# Side-chain replacements in an antibody Fv against an ArnR1-like protein

A phenylalanine at the end of a helix offers an aromatic surface at this site on the ArnR1-like winged helix-turn-helix domain-containing protein from Thermoprotei. The site also takes in the adjoining loop, short strands and a second, highly charged helix.

Target sequence: MKKRSRARIVYDILNHLAFRGSTTITGVSYIARMPYDRAEELVMDLEKRGLVRITKTESGRIVSITDKGLKALEDLEKAIKILEKLGLDTT

Starting Fv: VH: QVQLQQSGPEVVKPGASVKMSCKASGYIFKYLAIHWVRQKPGQGLDWIGYIYPSKGIIDYDEKFKGKATLTSDTSTSTAYMELSSLRSEDTAVYYCARWQAGTSPANIFSYWGQGTLVTVSS VL: DIVMTQSPDSLAVSLGERVTMNCKSSQSLLDSDLKLNLLAWYQQKPGQSPKLLIYWASSRYSGVPDRFSGSGSGTDFTLTISSVQAEDVAVYYCQQALSGVTFGGGTKLEIK

Here is the predicted structure of the unmutated complex.
């Protein structure tokens, strides 16, 4: 399987959160195809940037998209489409 | 801040149709479902259905199939509901509502429009 | 279809009293993947739109005063107001979000 760019990985996470709703850090690890510790670091960075919200529950941490994250999703979608039209890999 | 601005009140006769609007601002309209809820005078809340603008996915509660028609226009960030073959028992306030991004499932409503009163009278 | 039953239909209390109201679902609202009960509470003041108070059975929505709390799991849920204030006069609705959307019939709170 070819590696996805960080931009594409973030797009895939935000897109999932927008259409499928909240997930767990483990769920993000499956979307991003990365180990739990790396997925956790990515989620913490996205939260620091205001793109997702982390809610602690008894069963773990729930990751949800914010309104700022929806704006970022739109911007990422446009950027990826532009790069693909120019024949540039998004890896 | 998210705002849902609904169209003004409607007074119509039995048998007529009405089309109401719900204009969204403060968020990216195409990615989130808009839900519709009915409240008859002095009564509780009835879920009507939802539309996902970007996916064109629409679902209705069974009792509103054939009565309500949901559409949207992403260029104006506006959701619409048309009610057909109106009867006096359709007199109610009709709300549009949106879930907070990221609540799961997308069926918990943190943002509500002000409501559109539809009065059906002879 | 999931049936939501609220009780009591109405209650009247004095300012500062603790109030509880109940919501029962015909089936468990526990989401097996998230391990969360998909139950919300709304407040609707006279002439206003509903406002979200509690989501996931016990999570307080942003800006909601600490006197509001939700509890319960499975099929039995409770909304508690620890010290009722005058502005709490409203109808309170529970709502399941596990399979579609169903609201309870509401509990009307009045100050006597």
């Amino acid at each position: 399987m070819k590696k996805r760019s960080r931009a594409r990985i973030v797009y895939d996470i935000l897109n999932h959160l927008a259409f499928r709703g909240s997930t767990t850090i483990t769920g993000v690890s499956y979307i991003a195809r990365m180990p739990y510790d790396r997925a956790e670091e990515l989620v913490m960075d996205l939260e620091k940037r205001g793109l997702v919200r982390i809610t602690k529950t008894e069963s773990g941490r729930i990751v949800s998209i914010t309104d700022k994250g929806l704006k970022a999703l739109e911007d990422l979608e446009k950027a990826i489409k532009i790069l693909e039209k120019l024949g540039l890999d998004t890896t | 801040q998210v705002q849902l601005q609904q169209s003004g009140p409607e007074v119509v006769k039995p048998g007529a149709s009405v089309k109401m609007s719900c204009k969204a601002s403060g968020y990216i309209f195409k990615y989130l479902a808009i839900h519709w809820v009915r409240q008859k005078p002095g009564q509780g809340l009835d879920w009507i259905g939802y539309i996902y603008p970007s996916k064109g996915i629409i679902d209705y509660d069974e009792k509103f199939k054939g009565k309500a028609t949901l559409t949207s226009d992403t260029s104006t960030s506006t959701a619409y509901m048309e009610l057909s073959s109106l009867r006096s028992e359709d007199t109610a306030v009709y709300y549009c509502a949106r879930w907070q991004a990221g609540t799961s499932p997308a069926n918990i409503f943190s943002y509500w429009g002000q409501g559109t009163l539809v009065t059906v009278s002879s | 279809d999931i049936v939501m039953t609220q009780s009591p239909d109405s209650l009247a209390v004095s300012l500062g009293e603790r109030v509880t109201m109940n919501c029962k679902s015909s089936q468990s609202l526990l989401d097996s993947d998230l391990k969360l009960n998909l139950l919300a509470w709304y407040q609707q003041k006279p002439g206003q739109s509903p406002k979200l108070l509690i989501y996931w059975a016990s999570s307080r929505y942003s800006g909601v005063p600490d006197r509001f709390s939700g509890s319960g799991s499975g099929t039995d849920f409770t909304l508690t107001i620890s010290s009722v204030q005058a502005e709490d006069v409203a109808v309170y609705y529970c709502q399941q979000a596990l399979s579609g959307v169903t609201f309870g019939g509401g509990t009307k709170l009045e100050i006597k």

All structures and binding outcomes here are computational estimates, and none has been measured. Numbering is sequential along each chain. Antibody residues are marked VH or VL, and unmarked residues are the target's.

Initially, VH Tyr31, VH Tyr52 and VH Lys55 surround target Phe19, CDR-H3 reaches Ser22 and Ile65, and VL covers Ile62. Each variant is made from, and compared with, the best design so far.

## 1. VH S54K and P105T

Together, VH S54K and P105T are predicted to be helpful and are kept. In CDR-H2, the serine only grazes Phe19, whereas the longer lysine hydrogen-bonds to Tyr11. Neither residue at VH 105 makes a lasting contact. VH Ile57 takes over packing on Phe19 from VH Tyr31 and VH Lys55, and VH Arg98 loses its salt bridge to Asp67. The lysine's reach may explain the gain, although its effect is not isolated.

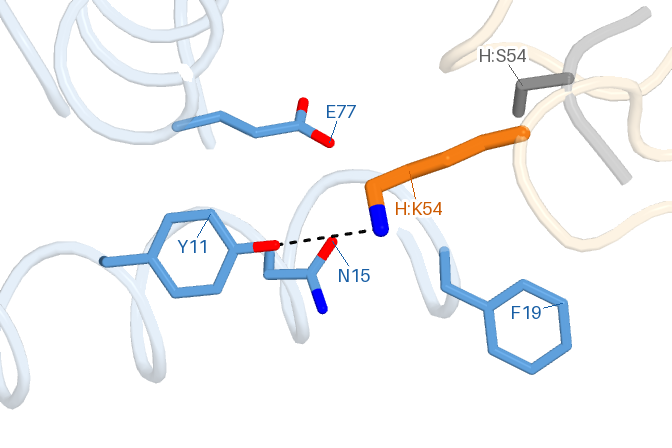
VH S54K, with the old side chain gray, the new one orange, and target Tyr11, Asn15, Phe19 and Glu77 blue. Each close-up shows one of several predicted models, with close polar atoms joined by dashes; only those that persist from model to model count as bonds in the text.

## 2. VH A106Y and VL D33E

VH A106Y with VL D33E is predicted to be helpful, and both carry forward. The CDR-H3 alanine merely brushes the target, while tyrosine rests against Arg20, plausibly because a broad ring suits arginine's long side chain. In CDR-L1, either acid only skims Thr24.

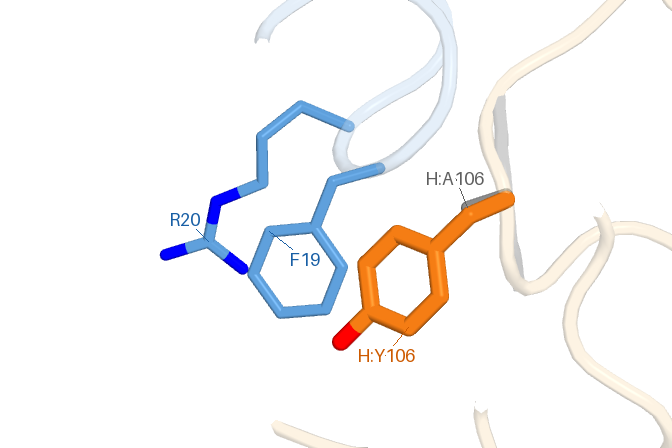
VH A106Y beside target Phe19 and Arg20.

## 3. VH Y50F and VL W56F

The pairing of VH Y50F and VL W56F is predicted to be harmful and is dropped. VH 50 loses its faint contact with Phe19, and the smaller CDR-L2 ring hardly reaches Ile62, against which tryptophan packs. Reduced hydrophobic cover may outweigh the hydrogen bonds gained elsewhere, to Thr23 and the Arg20 backbone.

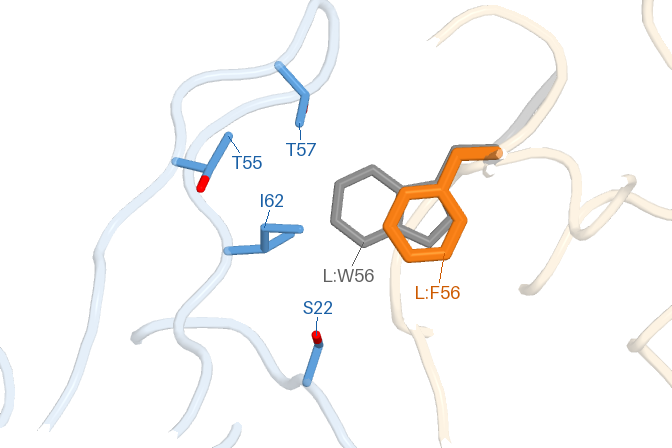
VL W56F near target Thr55, Thr57 and Ile62.

## 4. VH Y52F and G102T

Combining VH Y52F and G102T is predicted to be very harmful, so neither stays. Phenylalanine preserves the packing on Phe19. Threonine meets Arg53 but gives up glycine's backbone hydrogen bond with Ile65, and the VH Lys30 salt bridge moves from Glu77 to Glu74. The lost bond or the missing tyrosine hydroxyl could each contribute.

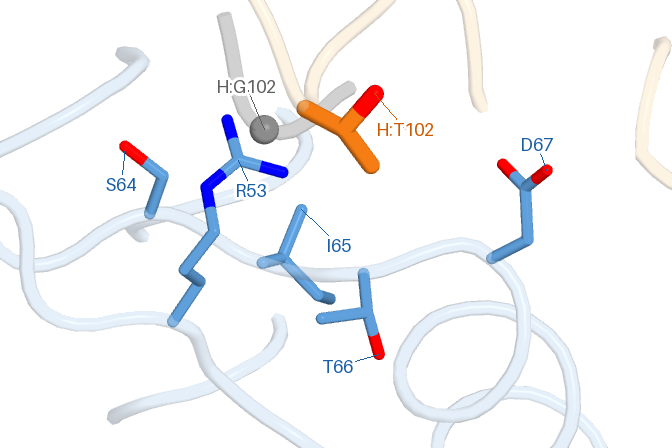
VH G102T with target Arg53, Ser64 and Ile65.

## 5. VH Y31I

VH Y31I is predicted to be harmful and is discarded. This CDR-H1 tyrosine lies along Leu73 and Glu74 and hydrogen-bonds to Glu77; isoleucine retains only Leu73. The partly greasy, partly acidic helix seems to favor a ring tipped with a hydrogen-bond donor.

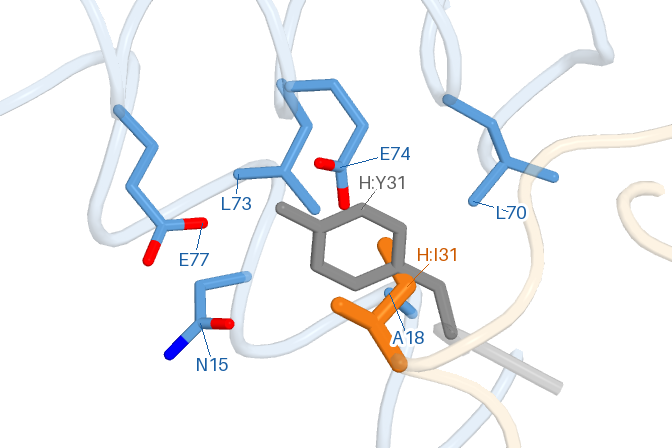
VH Y31I facing target Leu73, Glu74 and Glu77.

## 6. VH Y31L, W99R and Y106R

As a set, VH Y31L, W99R and Y106R are predicted to be harmful and are not kept. Leucine contacts Leu70 and Leu73 but cannot supply tyrosine's bond to Glu77. VH Arg99 trades tryptophan's packing on Ala18 and Gly21 for hydrogen bonds to the Leu17 and Ala18 backbone. VH Arg106 scarcely meets Arg20, perhaps because like charges repel. With three rings removed at once, no single loss can be blamed.

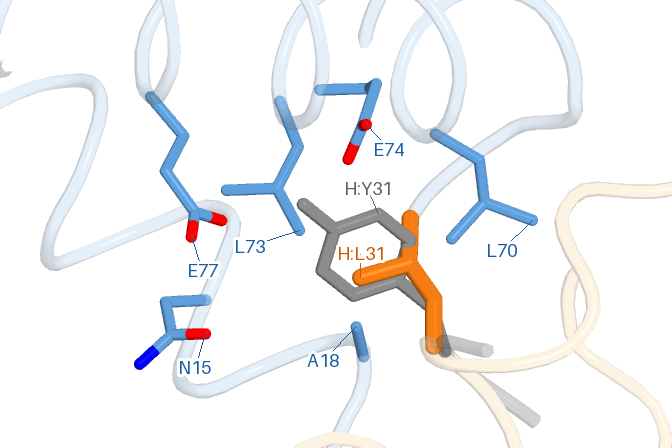
VH Y31L alongside target Leu70, Leu73 and Glu77.

## 7. VH W99F with VL E33R and L34M

VH W99F with VL E33R and L34M is predicted to be strongly harmful and is set aside. Phenylalanine only grazes Ala18, where tryptophan covers Ala18 and Gly21. VL Arg33 gains hydrogen bonds to Thr23 and the Ser22 backbone, while VL Met34 loses Thr23 packing but bonds through its backbone to Ser59. The new polar contacts apparently cannot offset the lost packing.

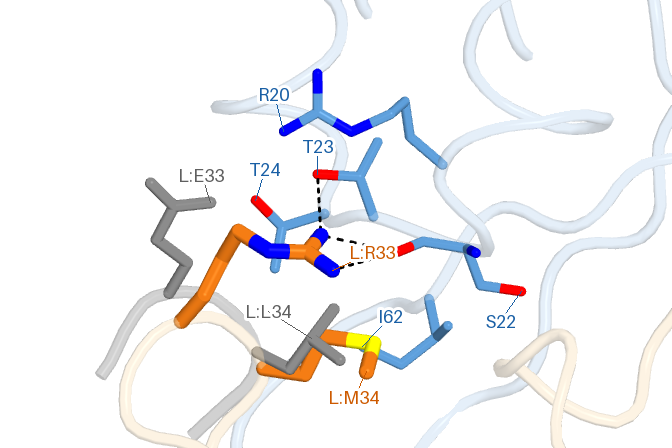
VL L34M and E33R near target Ser22, Thr23, Thr24 and Ile62.

## 8. VH Y52I

On its own, VH Y52I is predicted to be harmful, so tyrosine remains. The CDR-H2 ring packs against Phe19, which isoleucine hardly touches, suggesting that a flat aromatic partner fits better than a branched one. Neighboring contacts also shift, and VH Tyr31 loses its hydrogen bond to Glu77.

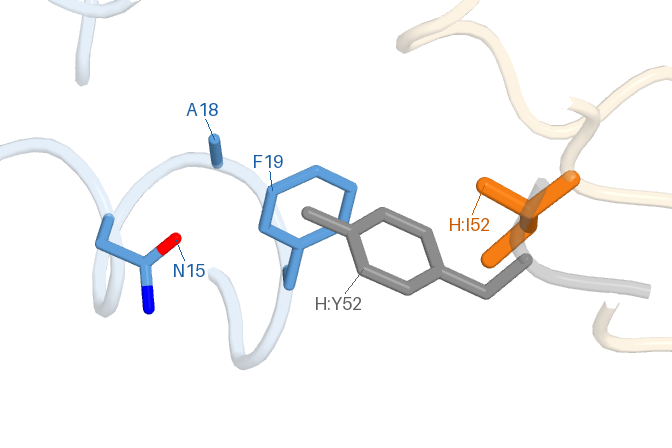
VH Y52I beside target Asn15, Ala18 and Phe19.

## 9. VH I28M

The replacement VH I28M is predicted to be harmless but brings no clear gain and is not adopted. In CDR-H1, methionine keeps isoleucine's contact with Leu70 and adds Glu74. Either hydrophobic side chain appears adequate here.

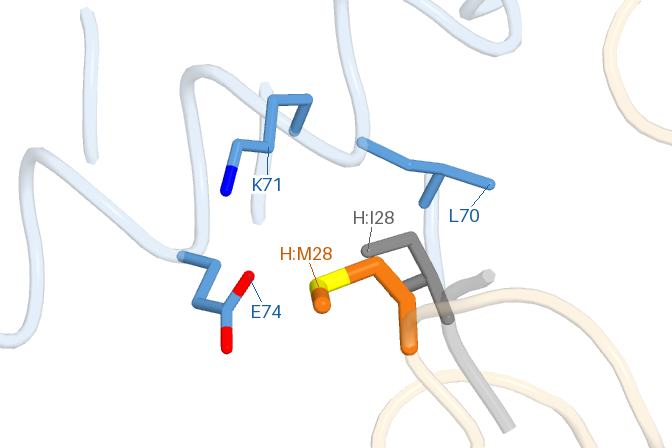
VH I28M against target Leu70, Lys71 and Glu74.

## 10. VH A101V, G102V and S104G

Jointly, VH A101V, G102V and S104G are predicted to be helpful, and all are retained. VH Val101 extends alanine's packing on Ile65 to Thr66, Asp67 and Leu70. VH Val102 exchanges the backbone bond with Ile65 for one to Arg53, so the bond also lost in variant 4 seems dispensable. VH Gly104 forms backbone hydrogen bonds with Ser22, which the serine only brushed. Added hydrophobic bulk and glycine's flexibility may both help seat CDR-H3.

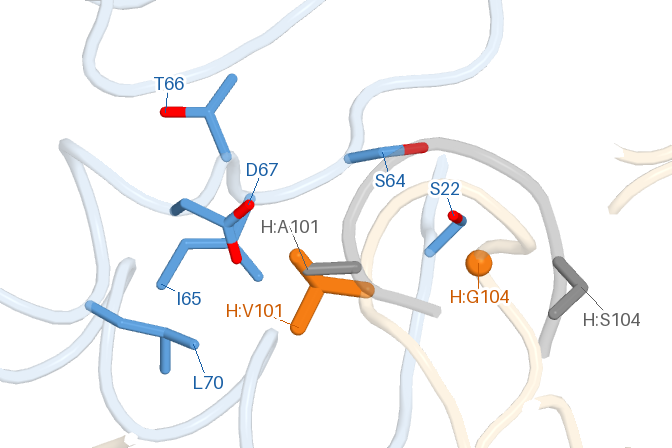
VH A101V and S104G with target Ser22, Ile65, Thr66, Asp67 and Leu70.

## 11. VH T103N

VH T103N is predicted to be helpful and joins the best design so far. Threonine has no stable target contact, whereas asparagine packs against Thr55, hydrogen-bonds to it, and bonds through its backbone to Ser64. Its longer, amide-tipped side chain probably suits these hydroxyl-bearing strands. Backbone bonds also appear at Arg20 and Ser59, although VH Val101 releases Thr66 and Asp67.

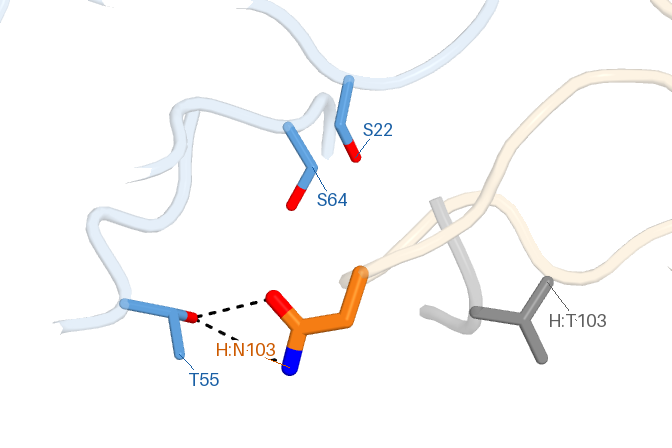
VH T103N among target Ser22, Thr55 and Ser64.

## 12. VH G104A and Y106S

VH G104A plus Y106S is predicted to be very harmful and is discarded. Alanine loses glycine's hydrogen bonds with Ser22, and serine loses both the packing and the backbone bond that tyrosine makes with Arg20. CDR-H3 thus appears to lose neighboring anchors on one target loop. The VH Lys54 bond to Tyr11 also disappears.

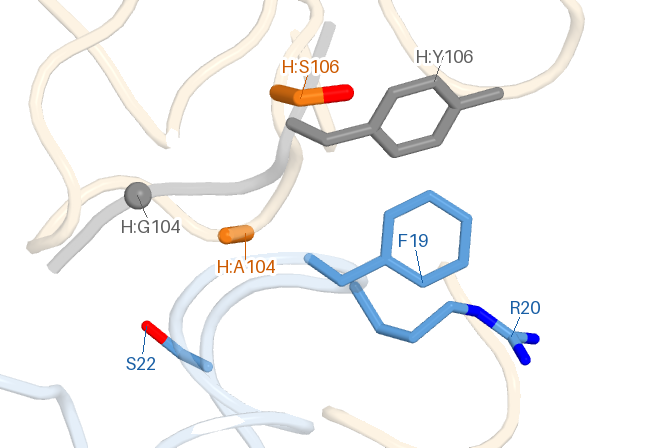
VH G104A and Y106S near target Phe19, Arg20 and Ser22.

## 13. VL L34Y

In CDR-L1, VL L34Y is predicted to be harmful, and leucine stays. Leucine touches Thr23 and Ile62 while its backbone bonds to Ser59; tyrosine keeps only Thr23. The larger, rigid ring may fit poorly between loop and strand.

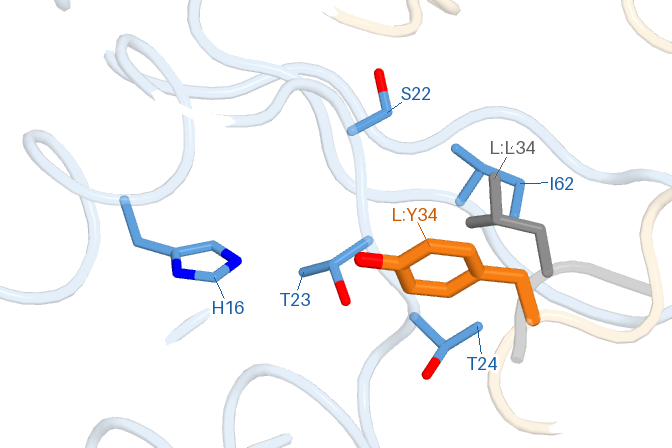
VL L34Y beside target Ser22, Thr23 and Ile62.

## 14. VH Y31L and VL L34Y

Introducing VH Y31L with VL L34Y is predicted to be harmful, and neither is kept. VH Leu31 contacts Leu70 and Leu73 but forfeits Glu74 and Glu77. VL Tyr34 reaches Gly27 yet again loses Ile62 and Ser59. The new packing seems a poor substitute for the old contacts.

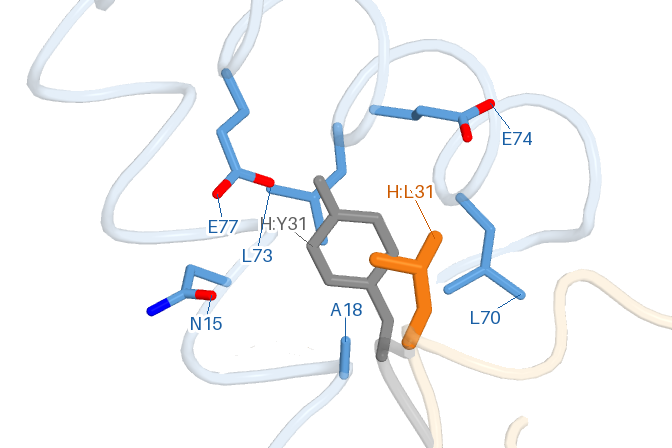
VH Y31L with target Leu70, Leu73, Glu74 and Glu77.

## 15. VH K54S and G104M

VH K54S with G104M is predicted to be harmful and is dropped. Returning to serine removes the lysine's bond to Tyr11, although VH Lys55 takes up that partner. Methionine preserves the backbone bonds with Ser22, but VL Leu34 and VL Leu36 lose their packing on Ile62. The cost could stem from either replacement.

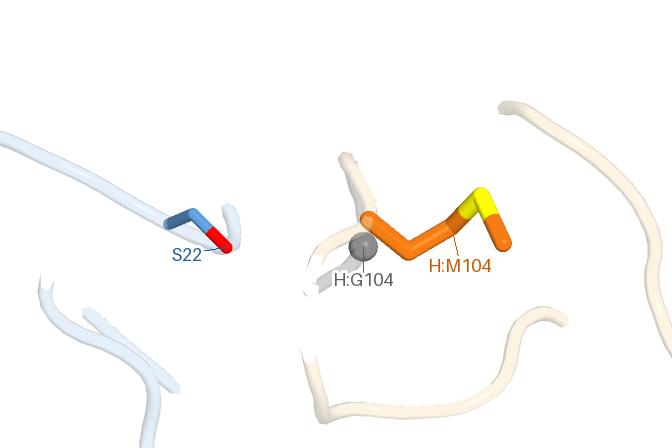
VH G104M next to target Ser22.

## 16. VH G104F and T105I with VL L34I

The combination of VH G104F, VH T105I and VL L34I is predicted to be highly harmful and is not retained. Phenylalanine loses glycine's backbone-to-backbone bond with Ser22, and VH Tyr106 loses its own with Arg20. VH Ile105 gains packing on Ser22, while VL Ile34 reproduces leucine's contacts. The pattern suggests that added bulk disturbs CDR-H3.

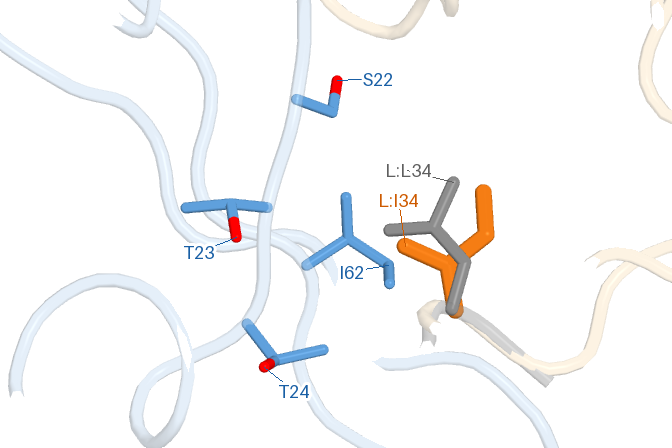
VL L34I near target Ser22, Thr23 and Ile62.

## 17. VH G104E

VH G104E alone is predicted to be very harmful, so glycine remains. Glutamate still bonds through its backbone to Ser22, but the pairing between the two backbones is lost, as is packing elsewhere on Ala18, Thr55 and Glu77. Its size, charge or reduced backbone freedom may shift the loop and, with it, the wider interface.

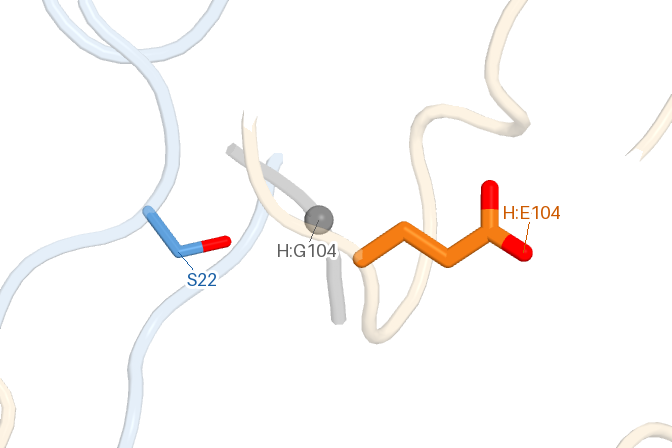
VH G104E beside target Ser22.

## The final design

Variant 11 is the best overall and is predicted to bind far better than the start, with a confidently modelled interface. It carries VH S54K, A101V, G102V, T103N, S104G, P105T and A106Y, plus VL D33E.

Final Fv: VH: QVQLQQSGPEVVKPGASVKMSCKASGYIFKYLAIHWVRQKPGQGLDWIGYIYPKKGIIDYDEKFKGKATLTSDTSTSTAYMELSSLRSEDTAVYYCARWQVVNGTYNIFSYWGQGTLVTVSS VL: DIVMTQSPDSLAVSLGERVTMNCKSSQSLLDSELKLNLLAWYQQKPGQSPKLLIYWASSRYSGVPDRFSGSGSGTDFTLTISSVQAEDVAVYYCQQALSGVTFGGGTKLEIK

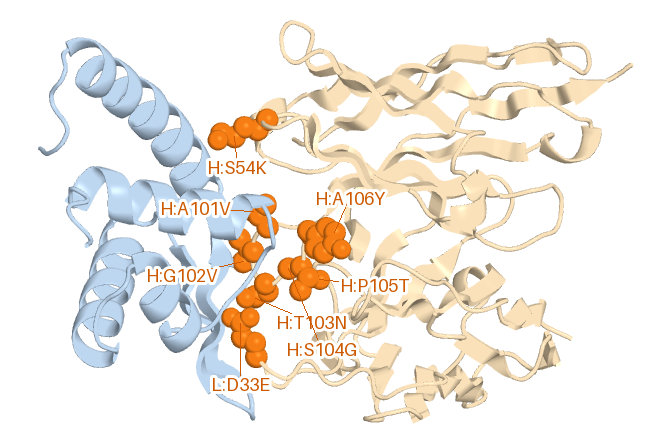
The whole final complex, with the target pale blue, the Fv pale orange and side chains that differ from the start as orange spheres.

## What this target wants

The predictions favor aromatic side chains around the helices and adjoining loop: VH Tyr31 on Leu73 and Glu77, VH Tyr52 on Phe19, VH Trp99 over Ala18 and Gly21, and VH Tyr106 against Arg20. Single replacements support the first two, while the others rest on combined changes.

In CDR-H3, they favor asparagine at VH 103 for Thr55 and glycine at VH 104 for backbone pairing with Ser22. VL Leu34 suits the span between Thr23 and Ile62. Less certainly, they favor valines at VH 101 and 102, a long hydrogen-bond donor at VH 54 for Tyr11, and VL Trp56 on Ile62.

They disfavor swapping the interface tyrosines for aliphatic residues, shrinking the tryptophans, placing tyrosine at VL 34, or adding a side chain at VH 104.